The site on this target, a TfoX N-terminal domain-containing protein from Lysobacter, sets leucines, valines and a methionine beside two arginines and an aspartate. A binder has to cover that greasy surface while leaving the charged groups with either water or a polar partner. Here the binder is a nanobody, numbered sequentially along its chain. All the structures and binding outcomes below come from computation, and none has been measured.

Target sequence: MPDSKPPRHIPRDGAFSGLSMPAVAHLLADGDRIVGGIARRYGEYALVLGGRVMASTESPGMAIAMLRHARVTLSSGPVPLSIDIAPDLQLPAMEEAASEGMELEAWLAALETERRERADGRGATRQ

Starting nanobody: EVQLVESGGGVVQPGGSLRLSCVASRITSNLVFMAWYRQTPGNQRDWLATIPNDGVAWYADSVKGRFTVSRDNAKNTVYLQMNSLRPEDTALYYCRDIINDYWGQGTLVTVSS

Here is the predicted structure of the unmutated complex.
Amino acid sequence: MPDSKPPRHIPRDGAFSGLSMPAVAHLLADGDRIVGGIARRYGEYALVLGGRVMASTESPGMAIAMLRHARVTLSSGPVPLSIDIAPDLQLPAMEEAASEGMELEAWLAALETERRERADGRGATRQ
Amino acid sequence: EVQLVESGGGVVQPGGSLRLSCVASRITSNLVFMAWYRQTPGNQRDWLATIPNDGVAWYADSVKGRFTVSRDNAKNTVYLQMNSLRPEDTALYYCRDIINDYWGQGTLVTVSS
């Protein structure tokens, strides 16, 4: 095998430990430590933070939007967290955006607006 | 509905050590990411460290090597061990549930001769 690098997977002892779900994106601390990400199961995408499923969606675009929001929420000071998205998530998200007549980044911005509007409805009771 | 209560603050000499605790109660959702902040009068709260539920924390540069965060998930408690304390560490120290944006009321640390 000329390229023996494993596919991108959540380590068994990490944010996804014990969940038996393949990872399609990672949220990284200190450049290399997985603290969360997106797992794929049963036709949906799950946001996993600290080894716990926080939310699920059938939309690959919304999965990316949720992960980006988690990065912003969890980052404090000068940018301690980064995101690494695998093609198994990025390509379906691009296909979804195209079906909406949009480039991926424009579609993600629209989904972030939708996510924020839902959170503001719930956030009004918390803020 | 989560209630966070910090404790363990007090007066300590420069070079001393202090251990703060943050106990969470009335937990109805995930306490996945907990953090410590501090605040001096007239300033914004400064982030110090974040610890996920797996216990491996990351830190602001200003406290790396001197402060250590740990957690006991069975007790819903997060700790801040502060070593080699300096007068500039004098502040009100807060814990925070980052995901749900809950804050404790704070515990005062004074580092003074």
């Amino acid at each position: 095998m000329p390229d023996s690098k494993p596919p991108r997977h959540i380590p068994r002892d990490g944010a996804f430990s014990g969940l038996s779900m393949p990872a399609v994106a990672h949220l990284l601390a200190d450049g290399d430590r997985i603290v969360g990400g997106i797992a794929r199961r049963y036709g949906e995408y799950a946001l996993v933070l600290g080894g716990r499923v926080m939310a699920s969606t059938e939309s690959p675009g919304m999965a990316i939007a949720m992960l980006r929001h988690a990065r912003v929420t969890l980052s404090s000071g000068p940018v301690p967290l980064s995101i690494d998205i695998a093609p198994d998530l990025q390509l379906p998200a691009m296909e979804e955006a195209a079906s909406e007549g949009m480039e991926l980044e424009a579609w993600l911005a629209a989904l972030e607006t939708e996510r924020r509007e839902r959170a503001d409805g719930r956030g009004a009771t918390r803020q | 509905e989560v209630q966070l209560v910090e404790s363990g603050g007090g007066v300590v000499q420069p070079g001393g050590s202090l251990r703060l605790s943050c106990v969470a109660s009335r937990i109805t959702s995930n306490l996945v990411f907990m953090a410590w902040y501090r605040q001096t009068p007239g300033n914004q709260r400064d982030w110090l460290a974040t610890i996920p539920n797996d216990g491996v924390a990351w830190y602001a540069d200003s406290v790396k090597g001197r402060f250590t965060v740990s957690r006991d998930n069975a007790k819903n408690t997060v700790y801040l061990q502060m070593n080699s304390l300096r007068p500039e560490d004098t502040a009100l120290y807060y814990c925070r549930d980052i995901i749900n944006d809950y804050w404790g009321q704070g515990t005062l640390v004074t580092v003074s001769s």

In the starting model, the nanobody's CDR1 lies over the target's strands, with F33 among target V35, L49, G50 and L74. CDR2 reaches target R33 through D54 and V56, while I98 and I99 of CDR3 rest against the helix bearing target L74. Each design is made from, and compared with, the best so far, called the reference. At first that is the starting nanobody.

## Design 1: V56A

With V56A in CDR2, predicted binding is essentially unchanged. The valine lies against target R33 and also makes a backbone hydrogen bond to it. Alanine keeps the contact but loses the bond, which suggests that neither this bond nor valine's branching is essential in the starting pose. The edit is not kept.

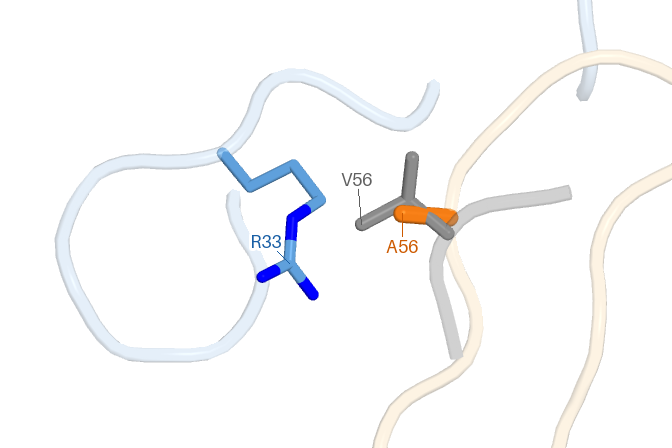
V56A beside target R33, with the old side chain in gray, the new one in orange and target residues in blue. Each close-up shows one of several predicted models, with close polar atoms joined by dashes; the discussion ignores those that don't recur across predictions.

## Design 2: V56K

V56K scores about level with the reference. Lysine preserves both the backbone hydrogen bond and the contact with target R33. Two positive charges might be expected to repel, but lysine can plausibly offer its hydrocarbon stem while its amine points into water. Valine stays.

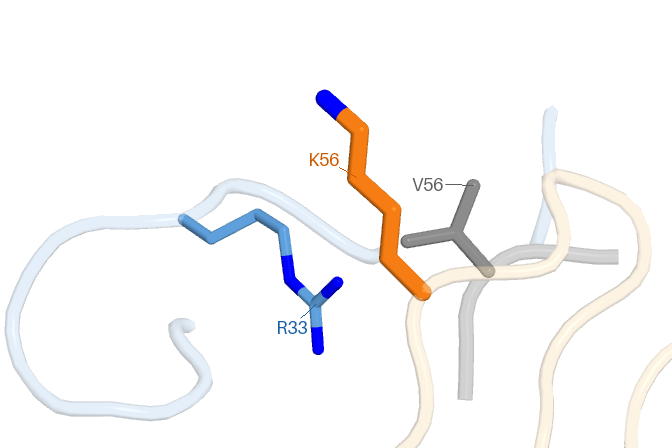
V56K beside target R33.

## Design 3: D54E+I98Y

D54E+I98Y underperforms in silico. In the reference, D54 of CDR2 forms a salt bridge with target R33, and I98 of CDR3 sits against target T73 and L74. The variant has no reliable pose from which to read new contacts. Either the longer acid or the bulky ring could be responsible, and both are dropped.

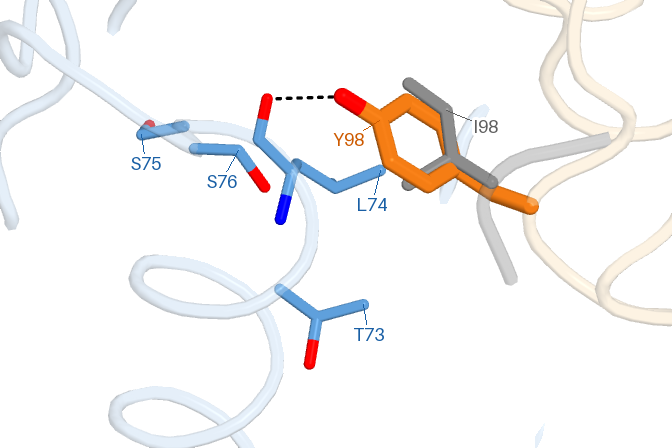
I98Y with target T73, L74, S75 and S76.

## Design 4: F33L+N53S

F33L+N53S is a poorer predicted binder and is set aside. The nanobody's F33 spans a hydrophobic patch, and its N53 hydrogen-bonds to the backbone of target G50. Leucine offers less surface and serine less reach, but the model cannot place this variant with confidence, and the pairing hides which change matters.

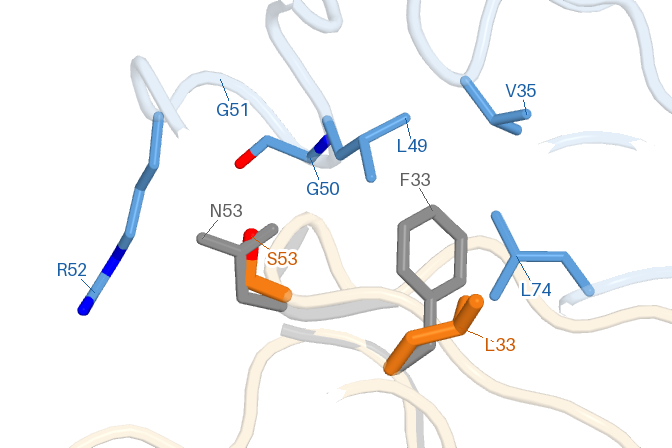
F33L+N53S laid onto the earlier design's pose, with target V35, L49, G50, G51, R52 and L74.

## Design 5: P52W

P52W comes out behind in the prediction. This CDR2 proline only grazes target R33, and the tryptophan variant yields no dependable pose. A lightly used position need not have room to spare: proline may be shaping the loop, or the indole may simply not fit. Proline is retained.

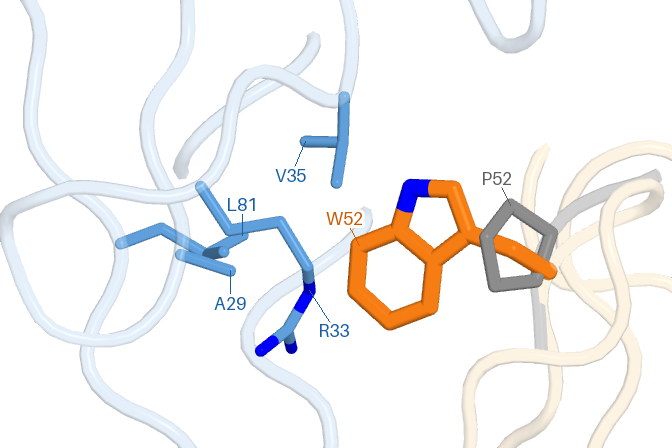
P52W with target A29, R33, V35 and L81.

## Design 6: D54M+W58F

For D54M+W58F, both in CDR2, predicted binding is reduced. Methionine cannot form the salt bridge with target R33, and phenylalanine is smaller than the tryptophan that covers target A29, V35 and L81. With an uncertain pose and two simultaneous changes, neither can be singled out. The reference stands.

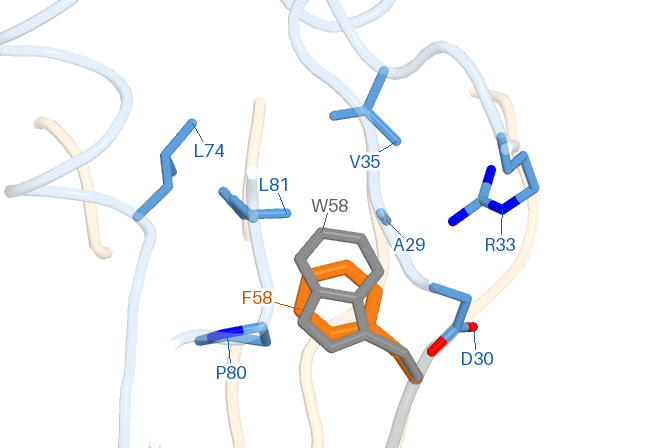
W58F laid onto the earlier design's pose, with target A29, D30, R33, V35, L74, P80 and L81.

## Design 7: F33S

F33S scores far below the reference. The ring that bridged target V35, L49, G50 and L74 gives way to a small hydroxyl side chain, and no convincing complex emerges. Serine probably leaves the middle of this nonpolar patch unfilled, so the nanobody keeps its phenylalanine.

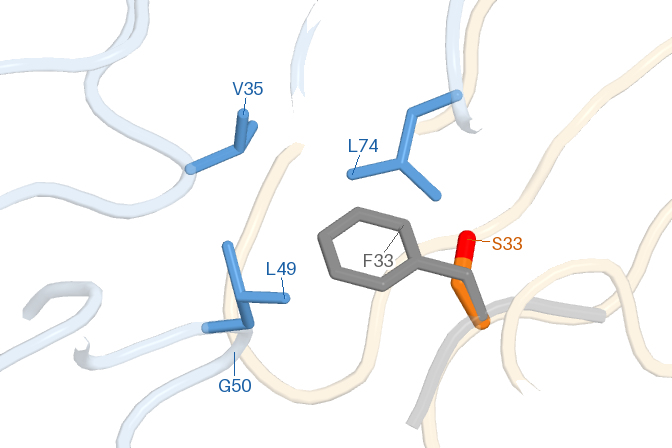
F33S laid onto the earlier design's pose, with target V35, L49, G50 and L74.

## Design 8: N30L+V32L

N30L+V32L, both in CDR1, outperforms the reference in silico. L30 lies against target R52, as the asparagine did. At nanobody position 32, valine touched target L49 and M54, whereas leucine touches R52 and M54.

Arginine has a substantial nonpolar stem, and the leucines may gain by covering it, although their separate contributions are unknown. Both are carried into the new reference.

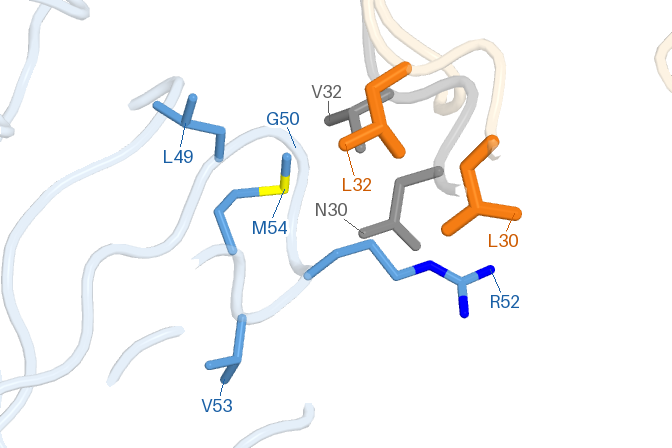
N30L+V32L with target L49, G50, R52, V53 and M54.

## Design 9: I99W

I99W in CDR3 leaves predicted binding about where it was. Isoleucine only brushes target L49, M54 and L74, while tryptophan lies against all of them and also A70 and T73. Elsewhere, nanobody W58 picks up target D30 and framework W47 loses target V79. The wider coverage brings no clear gain, for reasons the contacts leave open, and the edit is not adopted.

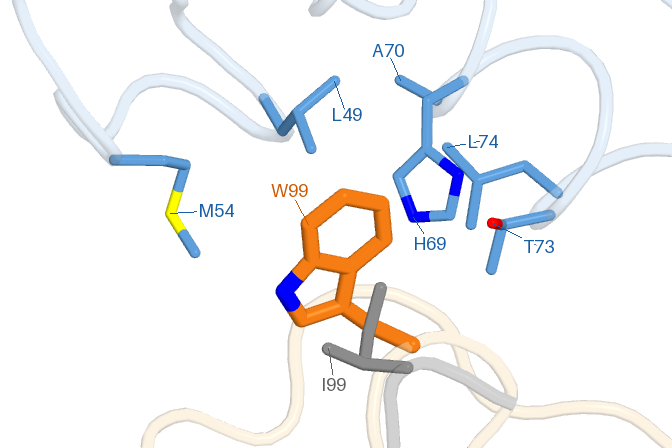
I99W with target L49, M54, H69, A70, T73 and L74.

## Design 10: F33L

On its own, F33L is a far poorer predicted binder. In this reference the phenylalanine contacts target L49, G50 and L74; with leucine, the pose becomes unreliable. Being hydrophobic is apparently not enough. Taken with the serine result, this points to a need for the ring's breadth or flat shape, and nanobody F33 stays.

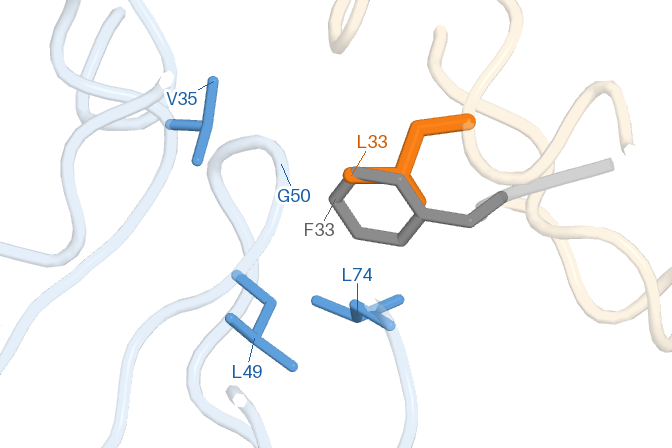
F33L with target V35, L49, G50 and L74.

## Design 11: L32Y

L32Y falls far behind in the prediction and is discarded. The CDR1 leucine fits against target R52 and M54, but the tyrosine variant cannot be placed reliably. Since valine and leucine are both accommodated, a likely reading is that this space suits a compact aliphatic group better than a long, polar-tipped ring.

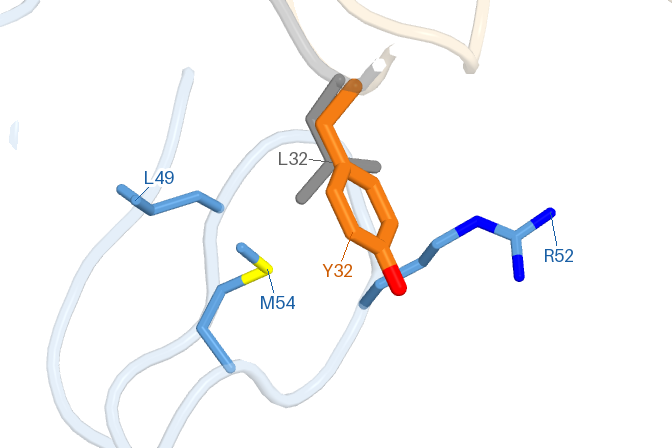
L32Y with target L49, R52 and M54.

## Design 12: I98W

Predicted binding is sharply reduced by I98W. Isoleucine sits against T73 and L74 on the target helix, and tryptophan gives no trustworthy pose. Crowding is a plausible cause, consistent with the earlier design containing I98Y, though that one also carried another edit. Isoleucine remains.

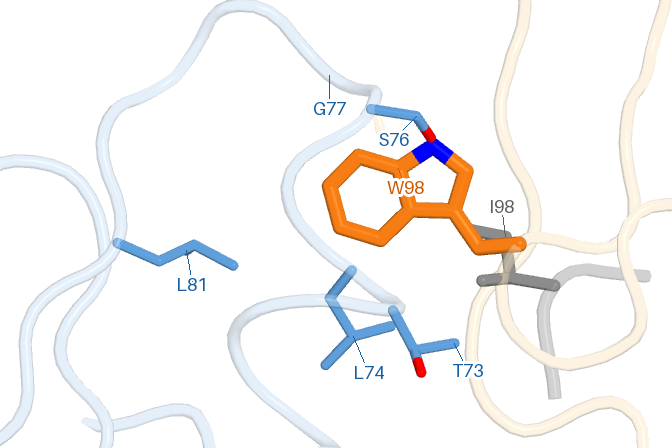
I98W with target T73, L74, S76, G77 and L81.

## Design 13: N53Y

N53Y scores below the reference. The CDR2 asparagine hydrogen-bonds to the backbone of target G50, whereas tyrosine merely skims G50 and R52. The variant appears to give up a well-aimed polar contact for almost no packing in return, and it is not kept.

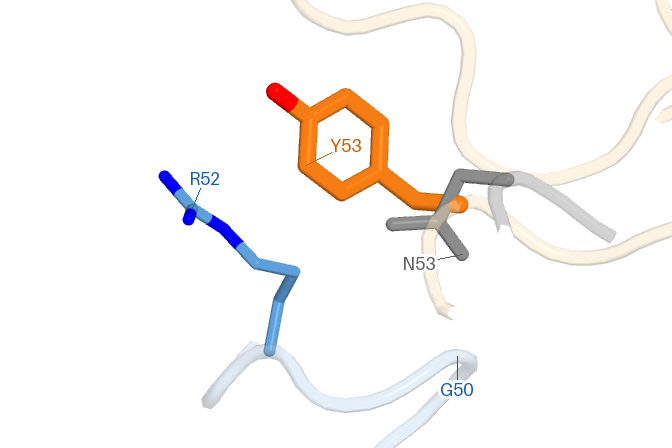
N53Y with target G50 and R52.

## Design 14: W58Y

W58Y is a better predicted binder and becomes the reference. Tryptophan covered target A29, V35 and L81. Tyrosine instead hydrogen-bonds to target D30 and R33 and rests against D30, V79 and P80. Its hydroxyl can both donate and accept hydrogen bonds, which suits a neighbouring acid and arginine and is something the phenylalanine tried earlier could not offer.

The pose also shifts. Nanobody F33 leaves target L49 and G50 and gains V79 and L81, nanobody L32 reaches target G50, and framework Y37 loses its hydrogen bond to target S76. The gain may therefore reflect the new seating as well as the new bonds.

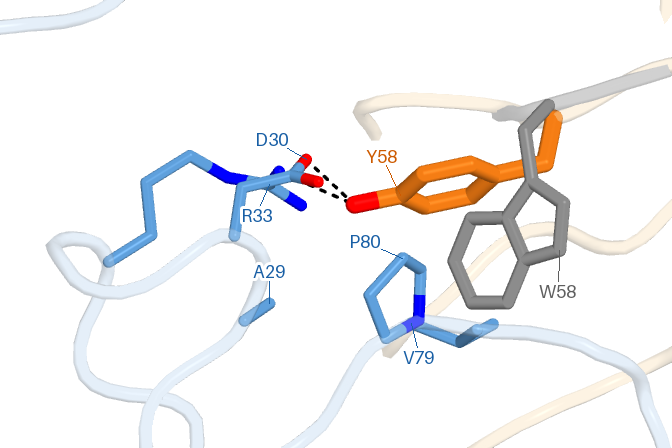
W58Y with target A29, D30, R33, V79 and P80, the old binder laid onto the new pose.

## Design 15: F33Y+D54E

F33Y+D54E underperforms by a wide margin in silico, so neither edit goes forward. Nanobody F33 now sits among target V35, L74, V79 and L81, while D54 still pairs with target R33. The variant's pose is uncertain. A hydroxyl could be costly in such nonpolar surroundings, or the longer acid could misalign the salt bridge. D54E has appeared in two poorer designs, but never alone.

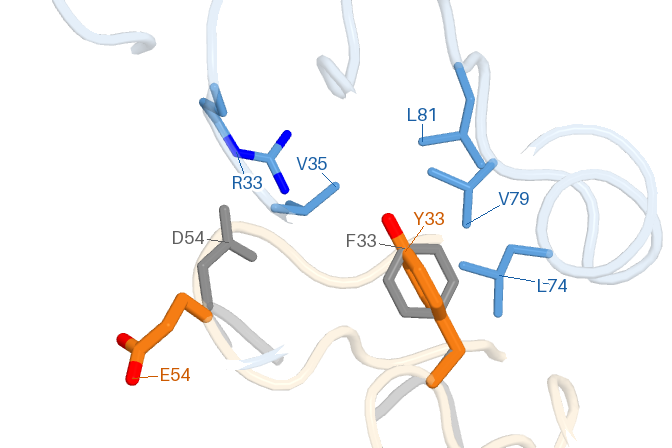
F33Y+D54E laid onto the earlier design's pose, with target R33, V35, L74, V79 and L81.

## Design 16: V56S

V56S scores far below the reference and is rejected. Valine lies against target R33, and serine leaves the model without a credible pose. Alanine and lysine were tolerated, so small size alone is a weak explanation. Serine may offer too little nonpolar surface, or the position may matter more since the pose shifted; the contacts do not decide this.

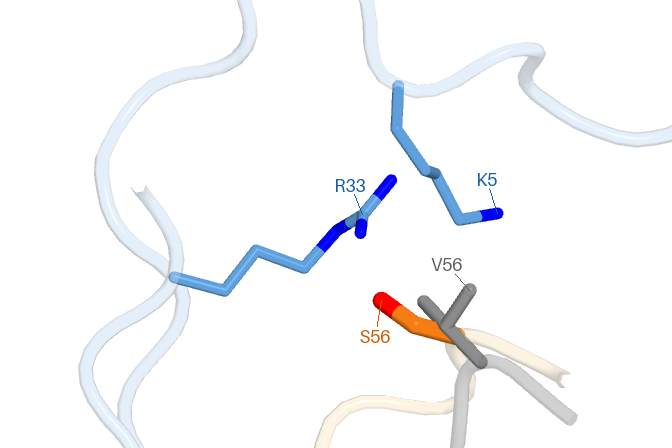
V56S with target K5 and R33.

## Design 17: I99W

Made on the reference containing Y58, I99W comes out ahead in the prediction and is kept. Isoleucine here contacts target L49, T73 and L74. Tryptophan retains these and adds M54 and A70, spanning strand and helix, while nanobody L32 loses target G50 and M54.

The indole touches the same residues as in design 9, where it made no clear difference. The two backgrounds differ only by W58Y, so the shifted pose may be what lets this packing pay off.

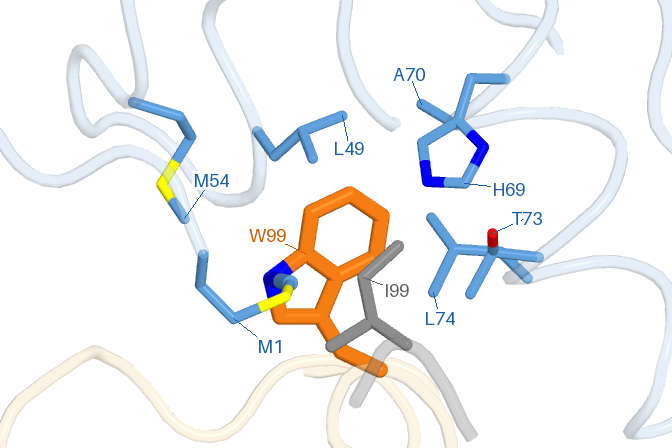
I99W with target M1, L49, M54, H69, A70, T73 and L74.

## What the target wants

The best design overall carries N30L+V32L+W58Y+I99W. It is a far better predicted binder than the start, and its interface is modelled with confidence.

Final nanobody: EVQLVESGGGVVQPGGSLRLSCVASRITSLLLFMAWYRQTPGNQRDWLATIPNDGVAYYADSVKGRFTVSRDNAKNTVYLQMNSLRPEDTALYYCRDIWNDYWGQGTLVTVSS

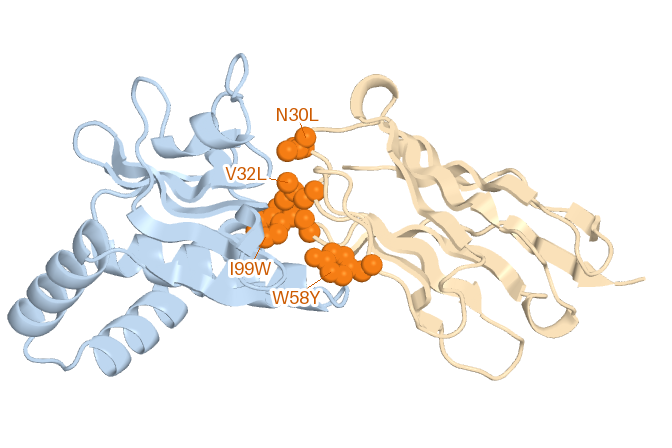
The whole final complex, with the target in pale blue, the nanobody in pale orange and the side chains that differ from the start as orange spheres.

The predictions favor a closely fitted hydrophobic core. Nanobody position 33 wants phenylalanine against target V35, L74, V79 and L81. Position 98 suits isoleucine beside target L74 and G77, while neighbouring 99 has room for tryptophan across target L49, M54, A70, T73 and L74, a benefit seen only with Y58 present. Leucines at nanobody positions 30 and 32 are favored as a pair, ending up against target G50 and R52 and against L49, respectively.

At the charged edge, the models favor tyrosine at nanobody position 58, bonded to target D30 and R33, with D54 and V56 retained beside that arginine. The nanobody's T50 hydrogen bond to the backbone of target G77 and its W47 contact with target P78 complete the interface, though neither residue is varied.

On the nanobody, the predictions argue against leucine or serine at 33, serine at 56, and large aromatics at 32, 52, 53 and 98. The case against changing D54 is weaker, since it rests on paired edits. Added bulk and polar groups are favored only at particular places, and an edit that is neutral in one pose can be worth trying again in another.